The target is a DUF7344 domain-containing protein from Natrialbaceae.

Target sequence: MDREETPREQFDEVFRALADRQRRIALACLLESERALTITELANEIIVREDETRETAPPAGELGRVRIELYHKQLPLLAESDLVRYSADRDRVEPTDRVDEIDSFLPVE

Starting minibinder: MSKKKKKKKKKRRKLIKKIIKEVIKEENDEDLPEEDTDFKEYLHSIAEDIIDKDVDPKKFEKKVKKTVKKVFKKFIKLFKKSK

Predicted starting complex, target first:
């Protein structure tokens, strides 16, 4: 007797989304914020976590670079996997309940 | 400067590939499908987070193996629980 393994298909999508460091950091930032963030707020949080070893001012233009990557690549991929809800009209990013189920697979800071 | 960092990263990436193969072989001895390519890519990505950490080479290998084993065991639990 053969059963459909629906969670297996969901795991594949999730781990495909989590196979990128910036996406994992973005999800961790959203979980810790406890509120919806704008793209700019999320980009700043990512920069802070990526720059922890430097402890210096962020490189010039890094905020713009991260915002562009979030808007064009990272948020669409995360939304496709049902890990974030993002509204460009309202500029609000928030995690879905699905992220709570997989938070142990995000990087430990 | 940049060339030395690139050589260090290349060396560590080779070690990560070796460690992940070892952990999958050691820990996937029963029921887990070996065709889970998305999870395998995820393992490589989380192990690469450790590449830039300022740890000595011995501790780097130990930390990667510990991290990969921990995550792999959690994945097995979730996979079995979903049945």
């Amino acid at each position: 007797m053969d059963r459909e393994e629906t969670p297996r298909e969901q795991f594949d999508e999730v781990f495909r989304a989590l196979a990128d460091r910036q996406r994992r950091i973005a999800l961790a930032c959203l979980l810790e914020s406890e509120r919806a963030l704008t793209i700019t707020e999320l980009a700043n949080e990512i920069i802070v976590r990526e720059d922890e070893t430097r402890e210096t001012a962020p490189p010039a233009g890094e905020l713009g670079r991260v915002r562009i990557e979030l808007y064009h690549k990272q948020l669409p991929l995360l939304a496709e996997s049902d890990l974030v809800r993002y509204s460009a009209d309202r500029d609000r990013v928030e995690p879905t309940d699905r992220v709570d189920e997989i938070d142990s697979f995000l990087p430990v800071e | 400067m940049s060339k030395k960092k690139k050589k260090k990263k290349k060396k560590r990436r080779k070690l990560i590939k070796k460690i992940i193969k070892e952990v999958i072989k050691e820990e996937n001895d029963e029921d887990l499908p070996e065709e889970d390519t998305d999870f395998k890519e995820y393992l490589h990505s989380i192990a690469e987070d450790i590449i830039d950490k300022d740890v000595d080479p011995k501790k780097f290998e130990k930390k990667v193996k510990k991290t990969v084993k921990k995550v792999f065991k959690k994945f097995i639990k979730l996979f079995k629980k979903s049945k």

Every gain, loss or lack of change described here, like every structure, was computed rather than measured.

## Round 1

The starting design, the first template, received D36I, D38K and K74D. Binder D36 grazed target R8; D38 lay against target D12 and F15 and paired with R16; K74 touched target S104 and F105. Predicted affinity held level, and the template stayed. K38 shed both the like-charge pairing with D12 and the salt bridge to R16, effects that may have cancelled.

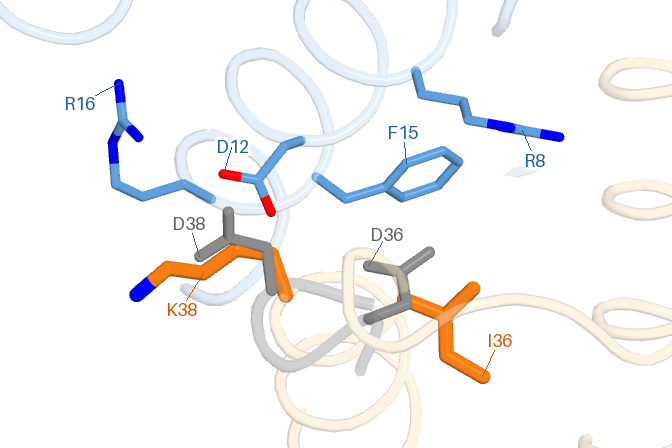
D38K and D36I with target R8, D12, F15 and R16; old side chains are gray, new ones orange and target residues blue. Each close-up shows one of several predicted models, with close polar atoms joined by dashes; the description keeps to bonds found in a majority of the models.

## Round 2

T37P and D38G altered the binder's second helix, and F79V its third. T37 had no steady contact, D38 faced target D12, F15 and R16, and F79 touched target R8. Computed binding went up, making this the template. P37 packed against target D12, the G38 backbone hydrogen-bonded to it, and binder E41 took over the R16 salt bridge. Since round 1 also removed the repulsion, closer backbone fit may have mattered more than charge relief.

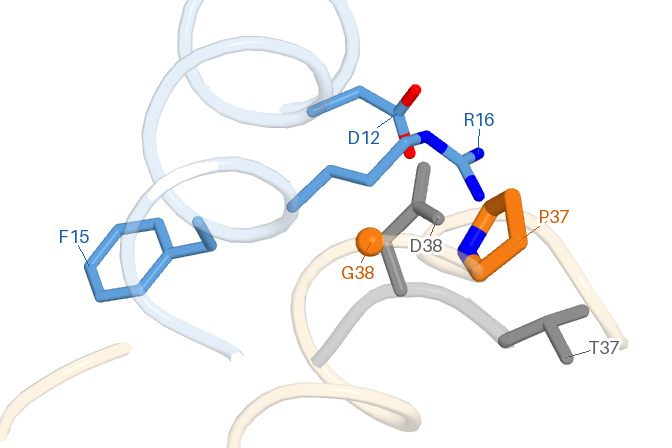
D38G and T37P with target D12, F15 and R16.

## Round 3

F75M, I76L and L78F changed the third helix. F75 and L78 shared target F15 and F105, L78 also reached F11, and I76 brushed target R8. The modelled interaction got weaker, and the variant was dropped. F78 additionally reached target I102, but binder D36 lost its salt bridge to R8 and approached the like-charged D12. The reshaped core may have shifted the binder.

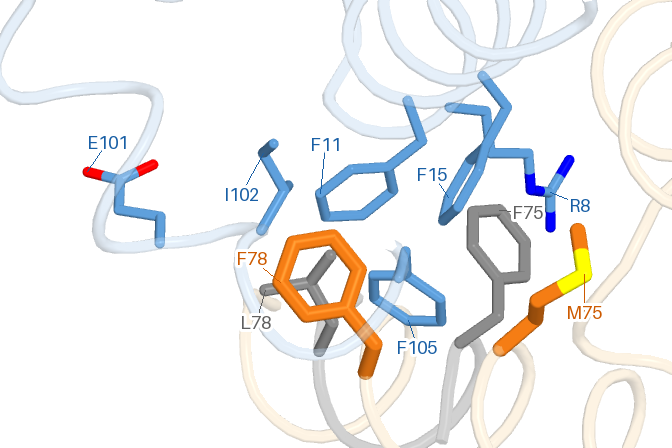
L78F and F75M with target F11, F15, I102 and F105.

## Round 4

Next came Y42R, S45D and F75H. Y42 nestled among target F15, L18 and F105, hydrogen-bonding to the F105 backbone. S45 touched target A19 and hydrogen-bonded to R24, while F75 met F15 and F105. Predicted affinity fell sharply, and the template stood. No reliable complex emerged, plausibly because polar groups replaced aromatic rings on a hydrophobic patch.

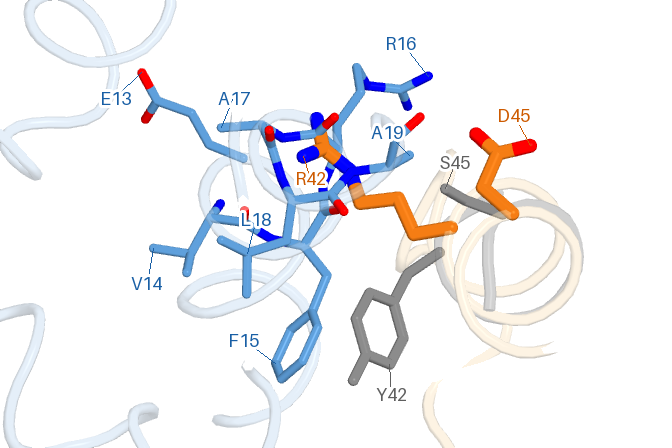
Y42R and S45D, laid onto the template's pose, with target F15, L18 and A19.

## Round 5

This round combined N28T, D36L, D49A and K74R. N28 lacked steady contacts, D36 paired with target R8, D49 with target R21 and R24, and K74 touched target F105. The ranking barely moved, so none was kept. The salt bridges vanished, while L36 packed against target R8 and D12 and R74 hydrogen-bonded to the S104 backbone. Either those ion pairs contributed little or the new contacts compensated.

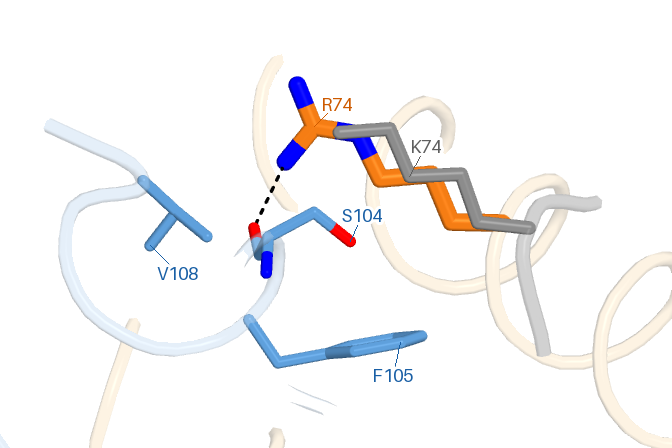
K74R with target S104 and F105.

## Round 6

The substitutions were K53L, V71L, I76V and S82A. K53 and I76 skimmed target E109 and R8 respectively, V71 touched target F105, and S82 target F11. Predicted affinity rose, and all four entered the template. A82 contacted target P7 as well as F11, and binder F39 joined L71 on F105. Fuller nonpolar packing is a plausible cause, though no substitution was isolated.

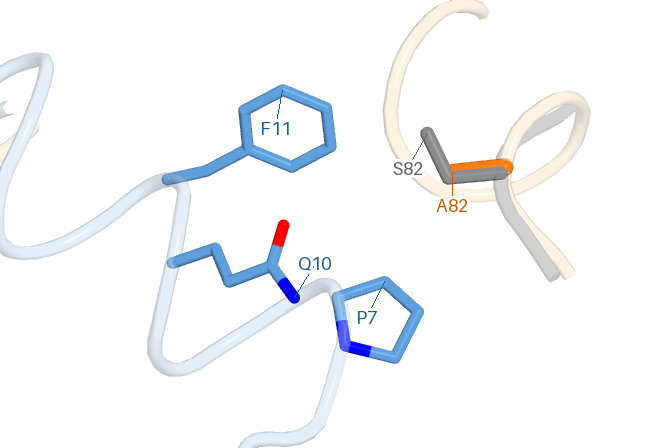
S82A with target P7, Q10 and F11.

## Round 7

P33I, E41D and E48S followed. Loop residue P33 rested on target R8, E41 paired with target R16, and E48 had no regular partner. Computed binding was essentially unchanged, as was the template. The shorter D41 still reached R16, and although I33 left R8, binder E35 paired with it, suggesting an adaptable loop.

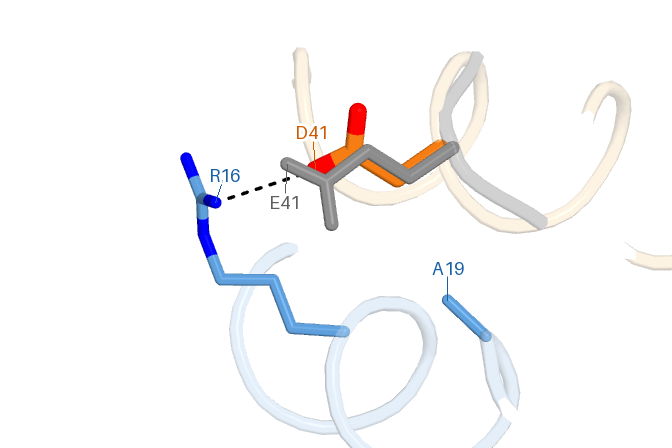
E41D with target R16 and A19.

## Round 8

D36Y, G38Y and Y42W introduced larger aromatic groups. D36 had paired with target R8, G38 had bonded to target D12, and Y42 had touched target F15, L18, R24 and F105. The variant ranked far worse and was discarded. Both tyrosines found contacts, but W42 missed R24, binder F39 left F105, and the R16 salt bridge broke. The bulk probably disturbed the helix's seating.

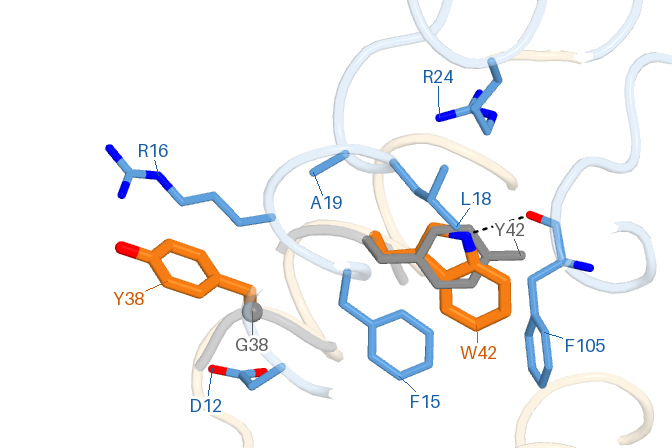
Y42W and G38Y with target D12, F15, L18, R24 and F105.

## Round 9

G38K and Y42R replaced the glycine beside target D12 and the tyrosine on target F15, L18 and F105. The pair was computed to be strongly unfavorable and was rejected. No dependable pose formed. Lysine at 38 had been tolerated in round 1, on another template, so suspicion falls on arginine in the hydrophobic site.

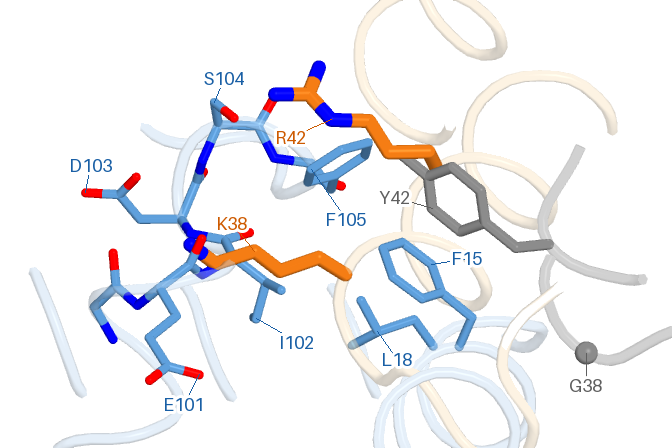
Y42R and G38K, laid onto the template's pose, with target F15, L18 and F105.

## Round 10

E41V, D49Q and L71W changed the partners of target R16, of R21 and R24, and of F105, respectively. Computed binding went down steeply, leaving the template in place. The complex was too uncertain to interpret, though losing both acids opposite the target's arginines, or crowding by tryptophan, could be responsible.

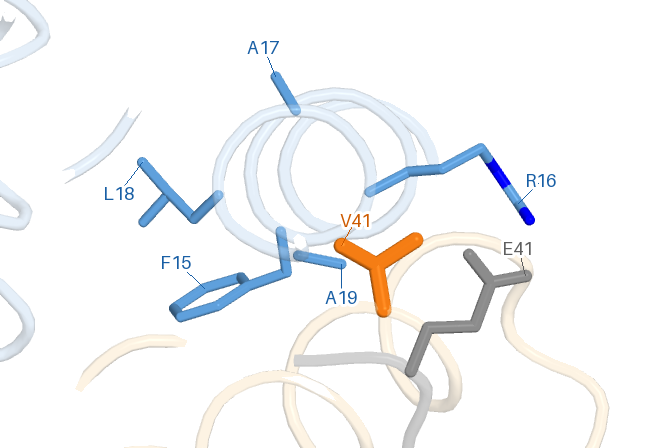
E41V, laid onto the template's pose, with target F15, R16 and A19.

## Round 11

L71R, K74Q, F75V and L78V all replaced residues touching target F105; F75 and L78 also met F15, and L78 met F11. The modelled interaction was about as strong as before, and nothing was carried forward. The valines retained most of the aromatic contacts. R71 hydrogen-bonded to the target backbone at F105 and P107 and paired with E109, perhaps offsetting the thinner packing.

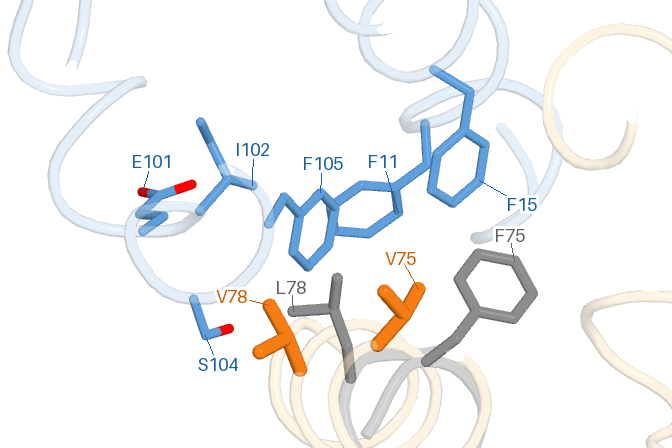
L78V and F75V with target F11, F15 and F105.

## Round 12

E35L and E41D accompanied F75M and L78F. E35 grazed target R8, E41 paired with target R16, and F75 and L78 covered the target's phenylalanines. Predicted affinity fell, and the template was retained. F78 reached target E101 and I102, but D41 lost R16 and binder P37 left D12. The echo of round 3 suggests that M75 and F78 together fit poorly.

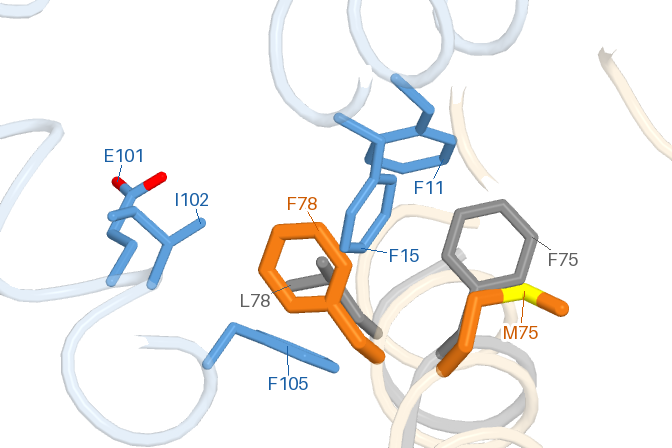
L78F and F75M with target F11, F15, E101, I102 and F105.

## Round 13

F39K, Y42F and I46F were made in the second helix. F39 and Y42 shared target F15 and F105, while Y42 and I46 both touched target R24. The modelled interaction got much weaker, and the set was abandoned. With no trustworthy pose, the cause could be the charged lysine, the missing tyrosine hydroxyl or the bulk at 46.

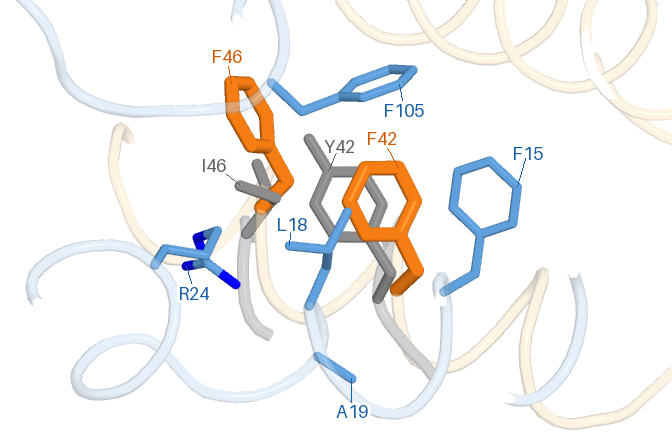
Y42F and I46F with target F15, L18, R24 and F105.

## Round 14

D36I replaced the loop aspartate paired with target R8, and I46V shortened a side chain resting on target R24. The variant ranked better and became the template. I36 only brushed target D12, and V46 kept R24. Binder K74 gained a hydrogen bond to the target's S104 backbone, and V79 reached target F11. The helices may have settled more snugly, although D36I had brought no gain alongside round 1's substitutions.

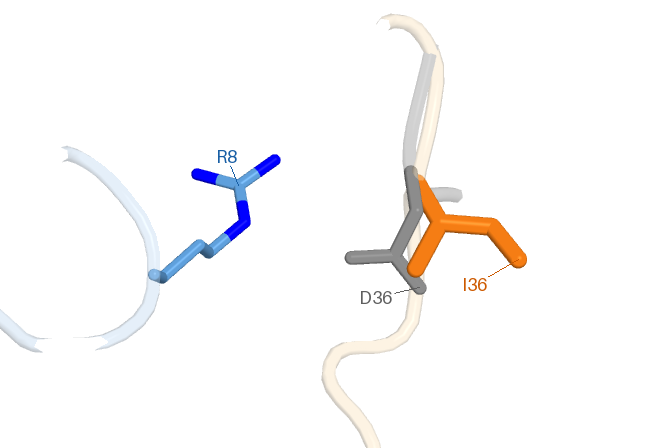
D36I with target R8.

## Round 15

This round joined P37K, V46K, L71F and F75R. P37 touched target D12 and V46 target R24; L71 now skimmed target F105, while F75 covered F15 and F105. Predicted affinity dropped heavily, so the template remained. No convincing pose was found. Positive charges facing R24 and the aromatic patch were likely liabilities.

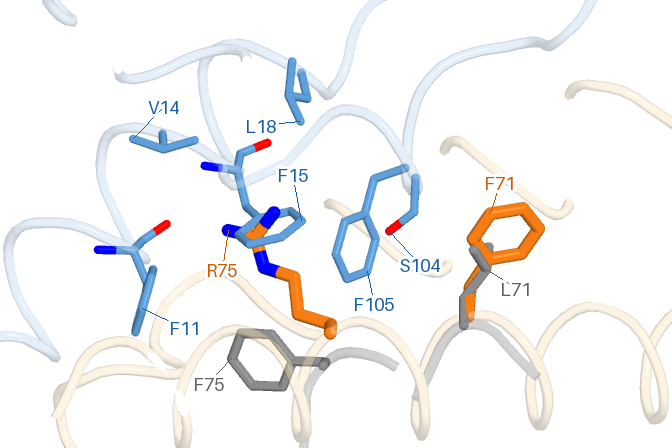
F75R and L71F, laid onto the template's pose, with target F11, F15 and F105.

## Round 16

F39L and L78V trimmed residues on target F15 and F105. Alongside them, S45V removed a hydroxyl bonded to target R24 and the D20 backbone, and D49A removed salt bridges to target R21 and R24. Computed binding went far down, and the variant was set aside without a reliable pose. D49A and L78V had each been tolerated earlier, pointing to F39L, S45V or cumulative losses.

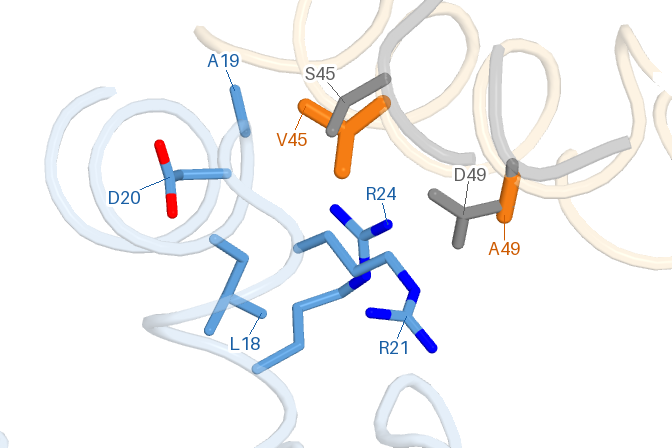
S45V and D49A, laid onto the template's pose, with target D20, R21 and R24.

## Round 17

E35Y, Y42L, S45A and D49N came next. E35 had no lasting contact, Y42 bonded to the target's F105 backbone, and S45 and D49 engaged the target's D20 backbone, R21 and R24. The design ranked much worse and was not kept. L42 and A45 preserved packing but lost their hydrogen bonds, and N49 turned to target E109. Packing alone apparently could not replace this polar network.

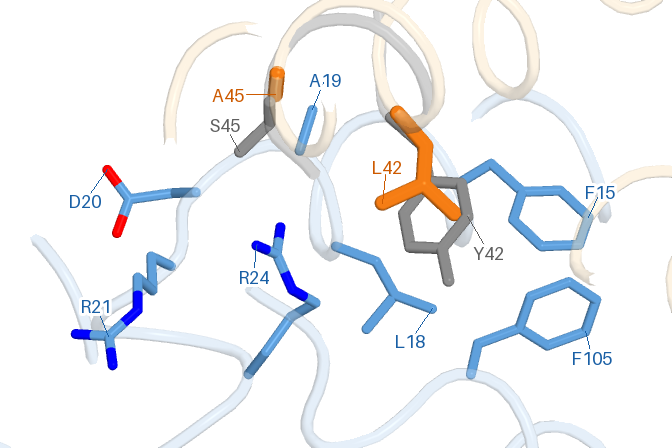
Y42L and S45A with target F15, L18, D20, R24 and F105.

## Round 18

E35Q and K83Q altered loop residues without steady target contacts. Predicted affinity stayed about the same, and the template carried on. Q35 hydrogen-bonded to target R8 while binder P33 let go of it, seemingly an even exchange.

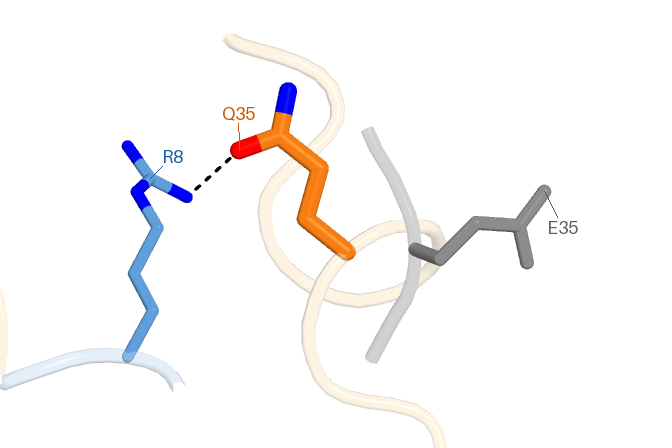
E35Q with target R8.

## Round 19

P37D, Y42V and F75L replaced the proline on target D12 and two rings on target F15 and F105. The combination was computed to be highly unfavorable and was dropped. D37 paired with target R16 and L75 kept its partners, but V42 lost R24 and F105, including the backbone hydrogen bond. Valine was probably too short to span the site.

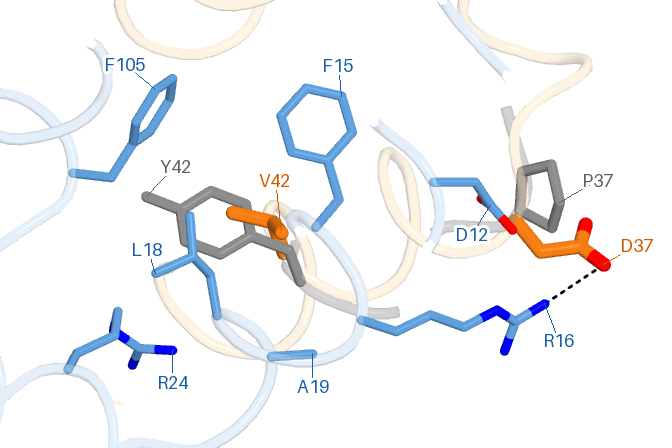
Y42V and P37D with target F15, R16, L18, R24 and F105.

## What the predictions favor

The best design came from round 14 and ranked far better than the start, with a confidently modelled interface. It carried D36I, T37P, D38G, I46V, K53L, V71L, I76V, F79V and S82A.

Final sequence: MSKKKKKKKKKRRKLIKKIIKEVIKEENDEDLPEEIPGFKEYLHSVAEDIIDLDVDPKKFEKKVKKTVKKLFKKFVKLVKKAK

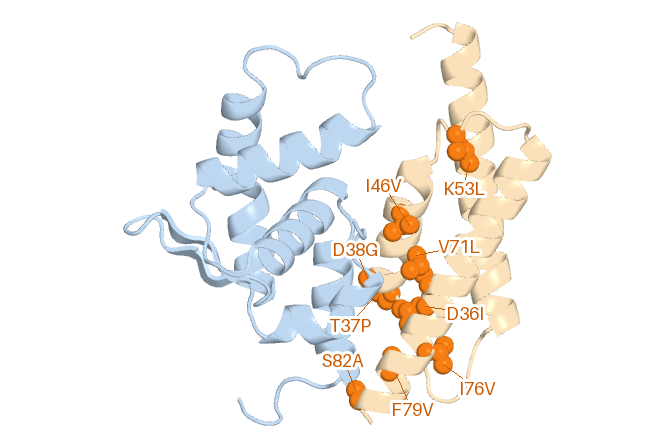
The whole final complex, with the target pale blue, the binder pale orange and side chains differing from the start as orange spheres.

The predictions favor nonpolar cover for target F11, F15, L18 and F105, supplied by binder F39, Y42, F75, L78, V79 and A82. Tyrosine at 42 appears central, combining broad packing with a backbone hydrogen bond. Every variant replacing it ranked far worse, although each carried other substitutions.

Around this core, they favor binder P37 and G38 against target D12, an acid at 41 for target R16, and S45 and a small nonpolar residue at 46 beside target R24. Binder D49 pairs with target R21 and R24 but proved replaceable in one combination, and loop positions 33 to 36 were fairly tolerant. The changes to avoid, judged only in combination, are positive charge at 39, 42 or 75, aromatic bulk at 38 or 46, M75 together with F78, and loss of the hydroxyls at 42 and 45.